Designing a nanobody against a TatD family deoxyribonuclease

The site we wanted to bind poses a mixed chemical problem. Greasy patches that favor snug, nonpolar side chains sit right beside arginines, a lysine and aspartates that favor polar or charged partners. A binder has to satisfy both at once, from loops only a few residues apart. The target was a TatD family deoxyribonuclease from Betaproteobacteria, one of a family of metal-dependent nucleases, and the binder was a nanobody, a single antibody domain. Nothing here was measured at the bench: the structures are computed models, and each effect was called from how well a structure prediction model rated the interface. Residue numbers simply count along each chain.

Target sequence: MTASIRLVDSHCHLDYLHDPEASLALALEAGVSTVVVPAVSPENFDRVQTLAERHEAVFYLLGLHPCYVDRLKDDSLAILKARALAARDDPKFLGIGEIGLDHFVPDLNRDRMHSFFHAQLQLARDLDKPVVLHVRAAQDQVAAGLRRYGIRRGIAHAFNGSDVQAGRFIDLGLRLGFGGAATFARATRLQRLFRELPLEALVLETDSPDIAPAWLPKDQQNEPHQLRRIAQTLADQRGLSFMALAQATSQNAINALGLPHHPHQPQ

Starting binder: EVQLVESGGGQVETGGSLRLSCQASGSTYFISRMAWFRQRPGKEREFVATINIFFDITTYGSSVKGRFTISRDNAKSTVYLQMNSLKPEDTAVYYCYARQMGQSSWGQGTQVTVSS

A model of the two together, with the target as the first chain:
Amino acid sequence: MTASIRLVDSHCHLDYLHDPEASLALALEAGVSTVVVPAVSPENFDRVQTLAERHEAVFYLLGLHPCYVDRLKDDSLAILKARALAARDDPKFLGIGEIGLDHFVPDLNRDRMHSFFHAQLQLARDLDKPVVLHVRAAQDQVAAGLRRYGIRRGIAHAFNGSDVQAGRFIDLGLRLGFGGAATFARATRLQRLFRELPLEALVLETDSPDIAPAWLPKDQQNEPHQLRRIAQTLADQRGLSFMALAQATSQNAINALGLPHHPHQPQ
Amino acid sequence: EVQLVESGGGQVETGGSLRLSCQASGSTYFISRMAWFRQRPGKEREFVATINIFFDITTYGSSVKGRFTISRDNAKSTVYLQMNSLKPEDTAVYYCYARQMGQSSWGQGTQVTVSS
Repeated sequence: MTASIRLVDSHCHLDYLHDPEASLALALEAGVSTVVVPAVSPENFDRVQTLAERHEAVFYLLGLHPCYVDRLKDDSLAILKARALAARDDPKFLGIGEIGLDHFVPDLNRDRMHSFFHAQLQLARDLDKPVVLHVRAAQDQVAAGLRRYGIRRGIAHAFNGSDVQAGRFIDLGLRLGFGGAATFARATRLQRLFRELPLEALVLETDSPDIAPAWLPKDQQNEPHQLRRIAQTLADQRGLSFMALAQATSQNAINALGLPHHPHQPQ
Repeated sequence: EVQLVESGGGQVETGGSLRLSCQASGSTYFISRMAWFRQRPGKEREFVATINIFFDITTYGSSVKGRFTISRDNAKSTVYLQMNSLKPEDTAVYYCYARQMGQSSWGQGTQVTVSS
């Protein structure tokens, strides 16, 4: 039964881990059979694509992260568009991400951030591809953008909004990402959201190397293999068996991102 | 690429208070967690307090819970440690720590001395 467990880490910066190959091997041993890796800038497009080419379990997205807005060159959107078009028939290329808005980090160029966000939503629409979203202190603005461009597939990773905001993303067809932050006893609002939101709206993630779960030493990076214990913890919080949560959240990630149904493996 | 500078250390009597500051500079985007650690004389470095920047979740070591408070000023990229009801056992070098996309950065440390 353990060998048949299939968890999807729906948001992992695998290329930023100390040893991505070793981390992936540990993830596979823990039952994390799929690891989704969004890019953040043109600087790492080749790294995420190469990891996906080398490893059956790895899938990737291309995008310009909103926190990078002040570092991005003026031709970054043109580079993204060219690379996404070139990759559009690659079964490892899932869509456009990590994109979105961050109104929490101070002193970022908000006009440029919004301009880049809207251009990337247009690209996702033109390619008919899902999105992976970074949203911080801008949930309403992101939801308005999704509606404007008709984007109905994707994930709002590391969701930290209100019940009403969650409902808006869910109504648009998005899934909401939950991970290690909900394992902290003081994270009562995240825990309540995870308990009460519709099961079909939930996906699991680690956001490795960041957002470490409560049990990790505070100077240690998060790893995708941690998703197994995160899933057990969150299943307990919601009153589900581990297998019920793992199956539901994996199917939700497949539906949101267009991942292959059941990698062709004998039963 | 992130530099961390602590300040606010010094000497204080038992029962007193101090506030430590840690200012982050350089490429501070993607800092996900900031923390305080300390190294008491003859002991290994130990965890004191942490704050997760994205979710604003705080955690404390058992020996300081209820007496120390970690907080932040996001606009100044600064994290604080308010230390109240200080004891001689709190005498240590206090280190600021930051985690940024798979990379760890440490400050130089600031001495806190609590006298009887």

In the starting model, CDR2 of the binder reached a nonpolar pocket lined by the target's A158, A181, L190 and I211. CDR1 lay near the target's Y68 and R71, and CDR3 ran along its D219 and Q221 toward H13 and Y16. Each design below changed the current lead, beginning with this one.

1. After F55M/S104T, the binder was predicted to bind more loosely, so the starting design remained the current lead. F55, in CDR2, had filled the pocket formed by the target's A158, N160, A181, L190 and I211. S104, in CDR3, had no steady contact. The model of the variant was too uncertain to show new contacts. Methionine is nonpolar but floppy, and perhaps it filled the pocket less well than a rigid ring, though the pair was never separated.

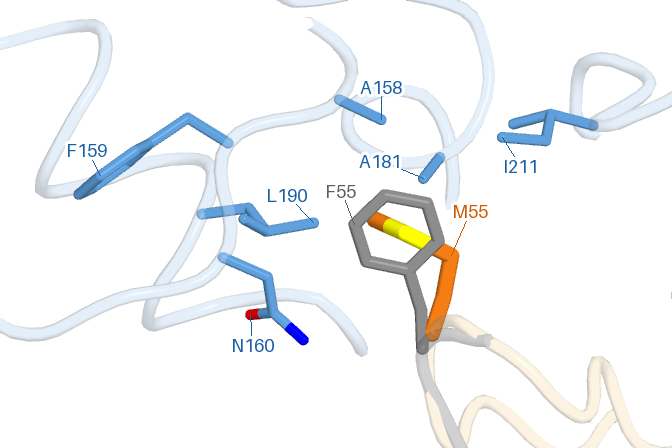
F55M, with the old side chain in gray, the new one in orange and the target's A158, F159, N160, A181, L190 and I211 in blue, laid onto the earlier design's pose. Throughout, dashed lines are the polar contacts of just the one model drawn; the text goes by what most predictions agree on, which may be fewer bonds.

2. All told, the M101G variant was predicted to bind the target more weakly, and the current lead stayed. M101 sits in CDR3, where its side chain had rested against the target's H13 and Y16. Glycine has no side chain to offer there. That lost nonpolar surface is the likely reason, although the new model was not settled enough to confirm it.

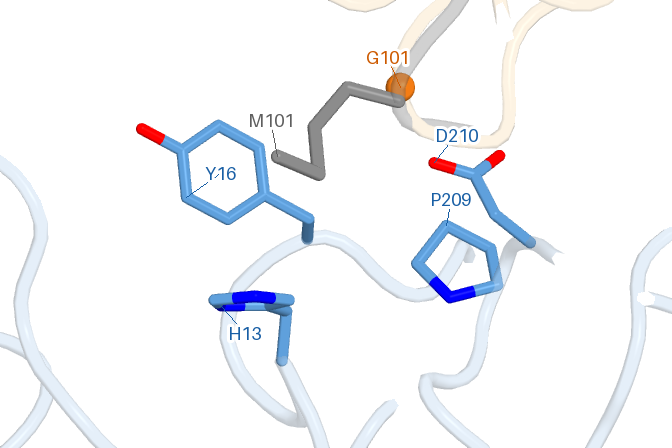
M101G beside the target's H13, Y16, P209 and D210, laid onto the earlier design's pose.

3. It was F30V/G102V that was evaluated next, and the resulting binder was predicted to be looser than the current lead, which was kept. F30, in CDR1, had packed against the target's H65, C67 and Y68. G102, in CDR3, had only grazed P209, D210 and Q221. No reliable new contacts could be read. Valine is shorter than phenylalanine and may have covered less of the target's surface, but the added bulk at G102 could equally have mattered.

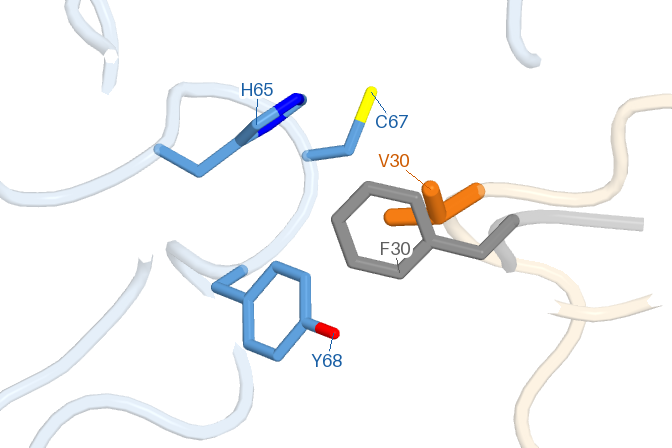
F30V near the target's H65, C67 and Y68.

4. As a variant of the current lead, F54L/M101S was predicted to be a weaker binder, and it was set aside. F54, in CDR2, had lain against the target's R136, while M101 had again covered H13 and Y16. The variant's placement was unclear. Serine is small and polar, so losing methionine's nonpolar surface may have contributed, in keeping with M101G. The share due to F54L remains unknown.

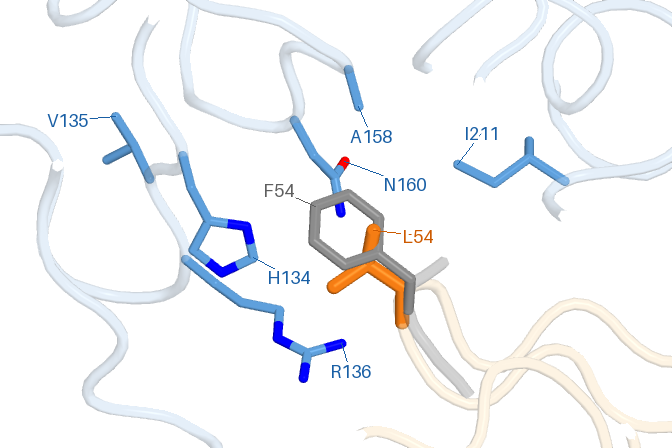
F54L near the target's H134, V135, R136, A158, N160 and I211, laid onto the earlier design's pose.

5. F54Q versus the current lead: stronger, by prediction, and it became the new lead. The phenylalanine had packed on the target's R136. Glutamine kept that contact, and the binder's own backbone at position 54 now hydrogen bonded to N160. A polar side chain plausibly suits a charged arginine better than a purely nonpolar one does.

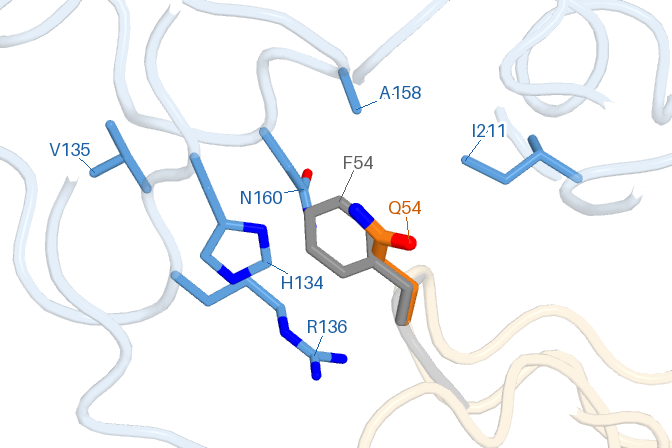
F54Q near the target's H134, V135, R136, A158, N160 and I211.

6. After Y29E/F30N, the binder was predicted to bind more loosely, so the lead with Q54 stayed. Both residues are in CDR1. Y29 had packed on the target's C67, Y68 and R71 and hydrogen bonded to R71; F30 had covered H65 and Y68. The new contacts could not be trusted. Two aromatic side chains had given way to polar ones, and that loss of nonpolar surface may have outweighed any attraction between E29 and R71.

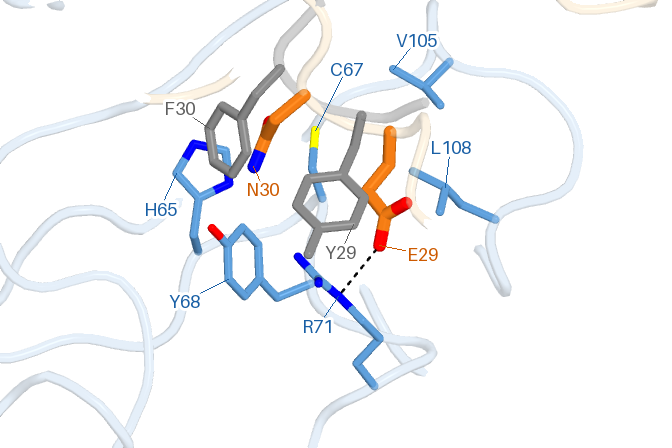
Y29E and F30N near the target's H65, C67, Y68, R71, V105 and L108.

7. All told, the F55V/R99S variant was predicted to bind the target far more weakly, and the current lead was unchanged. F55 had filled its CDR2 pocket as before. In CDR3, the side chain of R99 had hydrogen bonded to the backbone of the target's D219 and packed on Q221. The new model gave no dependable contacts. Both replacements are much smaller, so each may have left a gap, but the design cannot say which cost more.

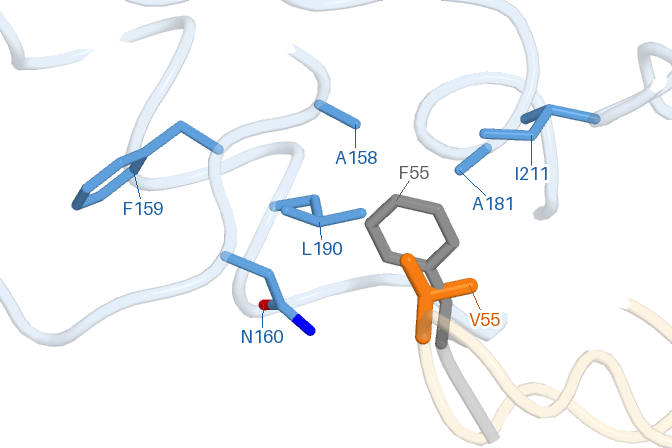
F55V near the target's A158, F159, N160, A181, L190 and I211.

8. It was Y29F/R99Q that was evaluated here, and the resulting binder was predicted to be far tighter than the current lead, whose place it took. Y29 had packed on the target's C67, Y68 and R71, with a hydrogen bond to R71; F29 showed only a slight touch on V105. In CDR3, R99 had bonded to the backbone of D219, whereas the side chain of Q99 bonded to the backbone of Q220 and still packed on Q221. Contacts were lost at one position and largely preserved at the other, so they don't account for so large a gain, nor show which mutation earned it.

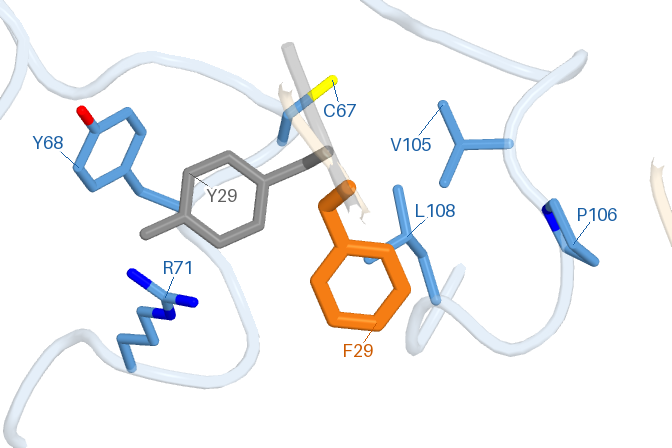
Y29F near the target's C67, Y68, R71, V105, P106 and L108.

9. As a variant of the current lead, F30L/T58Y was predicted to be a stronger binder, and it was carried forward. In CDR1, F30 had packed on the target's C67 and Y68; L30 kept only Y68. In CDR2, T58 had hydrogen bonded to R186, and Y58 packed on it instead. Nearby, the unchanged T59 gained contact with F184. Tyrosine's larger aromatic surface against R186 may have helped, but the two mutations were not tested apart.

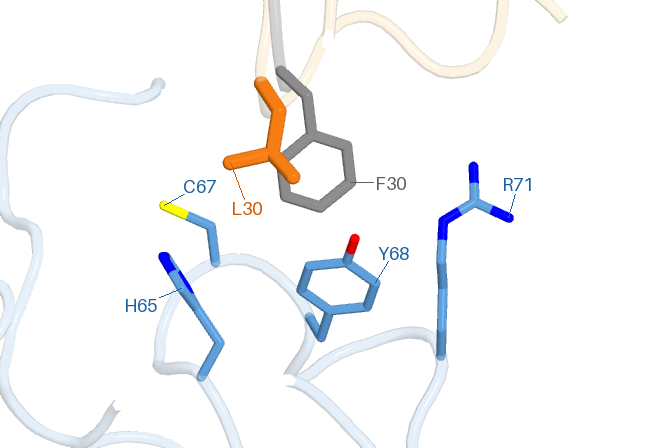
F30L near the target's H65, C67, Y68 and R71.

10. G102Y versus the current lead: far weaker, by prediction, so the lead held. The backbone of G102, in CDR3, had hydrogen bonded to the target's Q221. Y102 packed on Y16 instead, and that bond was gone. Elsewhere, the backbone of Q54 gained a bond to N160, while T59 lost F184. The bulky side chain probably disturbed a place where the loop needed to sit close.

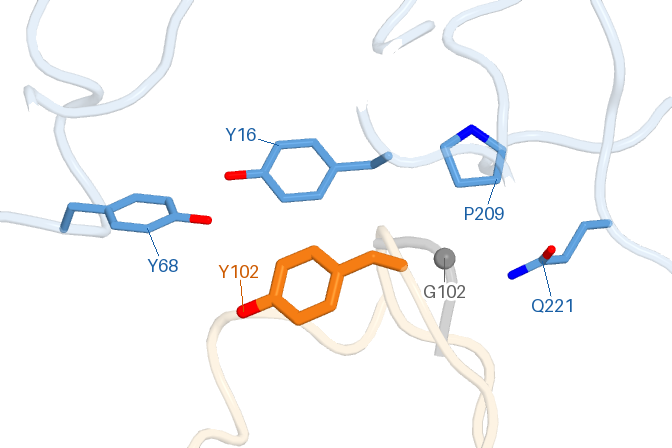
G102Y near the target's Y16, Y68, P209 and Q221.

11. After Q54Y, the binder was predicted to bind about as before, and the current lead kept its glutamine. Q54 had packed on the target's R136. Y54 kept that contact, added A158, and its side chain hydrogen bonded to the backbone of V135. These extra contacts brought no predicted gain. Both side chains combine some polarity with enough length to cover R136, which may be why they came out level.

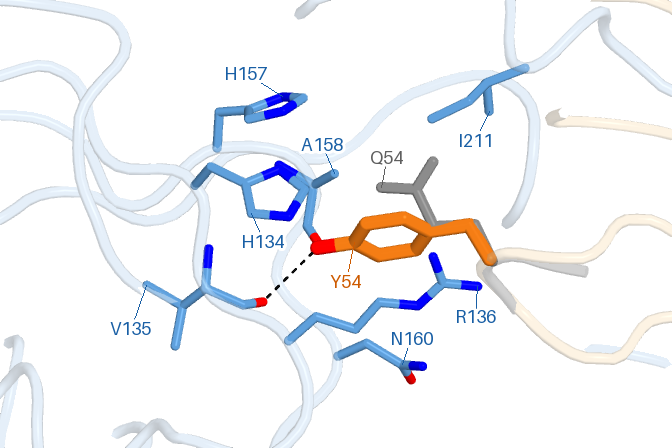
Q54Y near the target's H134, V135, R136, H157, A158, N160 and I211.

12. All told, the F55W variant was predicted to bind the target far more weakly, and it was dropped. F55 had touched A158, N160, A181, L190 and I211 in the target's pocket. W55 kept every one of those contacts and added F159, so the contact list doesn't explain the drop. Tryptophan is larger, and a poorer fit in the pocket is a reasonable guess.

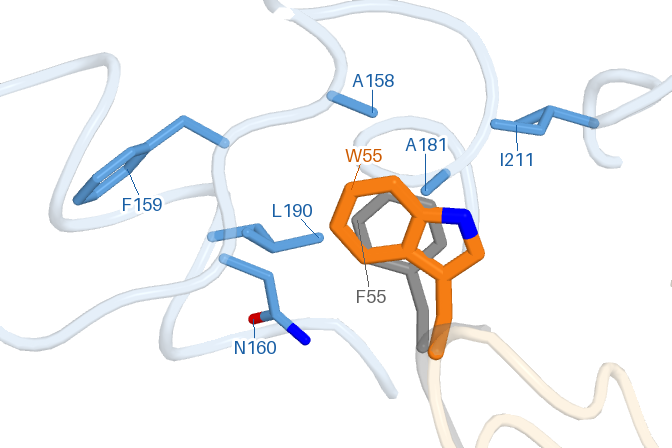
F55W near the target's A158, F159, N160, A181, L190 and I211.

13. It was I57T that was evaluated next, and the resulting binder was predicted to be far looser than the current lead, which stayed in place. I57, in CDR2, had packed on the target's A181 and F184; T57 only brushed F184 and A187. T59 moved from F184 to K218, and Q99 lost Q221. Threonine is more polar than isoleucine, which probably suits this nonpolar patch less well.

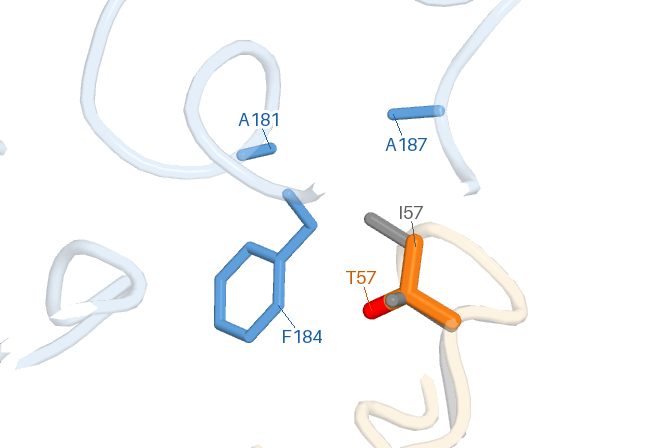
I57T near the target's A181, F184 and A187.

14. As a variant of the current lead, F29N/L30N was predicted to be a far weaker binder, and the lead was retained. F29 had packed on the target's C67, Y68 and R71, and L30 on Y68. The variant's contacts could not be read with confidence. Replacing two neighboring nonpolar side chains with polar ones likely cost CDR1 its grip, though neither was tested alone.

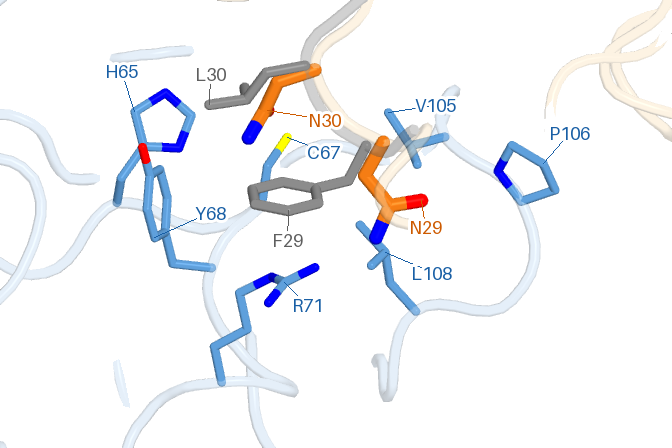
F29N and L30N near the target's H65, C67, Y68, R71, V105, P106 and L108, laid onto the earlier design's pose.

15. S27I versus the current lead: weaker, by prediction, and not carried forward. S27, at the start of CDR1, had hydrogen bonded to the target's R71. I27 made no steady contact. An isoleucine side chain cannot form hydrogen bonds, which fits the loss.

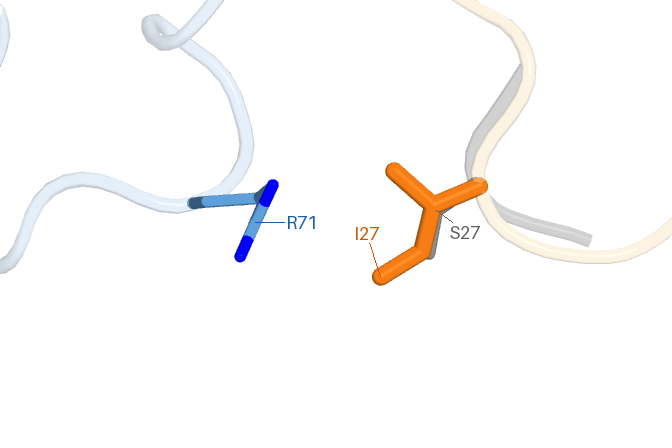
S27I near the target's R71.

The best design was therefore the lead set by F30L/T58Y, which also carried F54Q and Y29F/R99Q. It was predicted to bind far more strongly than the starting design.

Final binder: EVQLVESGGGQVETGGSLRLSCQASGSTFLISRMAWFRQRPGKEREFVATINIQFDIYTYGSSVKGRFTISRDNAKSTVYLQMNSLKPEDTAVYYCYAQQMGQSSWGQGTQVTVSS

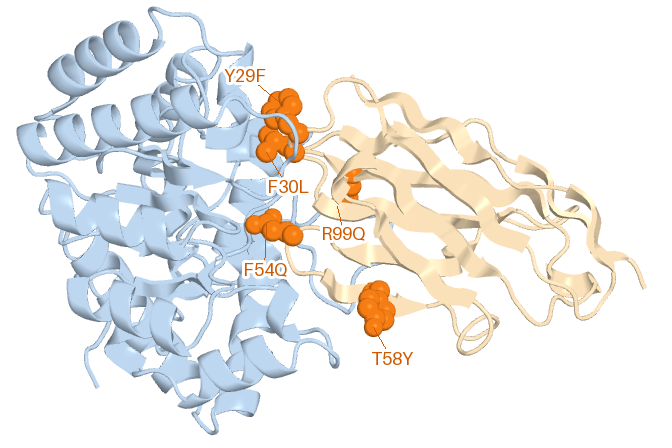
The whole final complex, with the target in pale blue, the binder in pale orange and the side chains that differ from the start as orange spheres.

So what does this target want from a binder? The predictions favor a CDR2 anchored by phenylalanine at position 55, in the pocket of A158, A181, L190 and I211. Tryptophan alone was costly there, and methionine and valine did poorly in pairs. Isoleucine at 57 should stay nonpolar against A181 and F184. At 54, beside R136, glutamine or tyrosine served equally well, and tyrosine at 58 is a promising partner for R186.

In CDR1, the predictions favor nonpolar side chains at 29 and 30, near Y68: phenylalanine and leucine appear in the best design, while polar pairs did badly. Serine at 27 is worth keeping for R71. In CDR3, keep methionine at 101 against H13 and Y16, and glycine at 102, where tyrosine was harmful. Glutamine at 99 looks suitable beside Q221, though it was only tested together with Y29F.

The things to avoid are polar swaps on the nonpolar patches, extra bulk where the fit is already close, and the assumption that more contacts mean tighter binding. F55W and Q54Y both added contacts, and neither was predicted to improve the binder.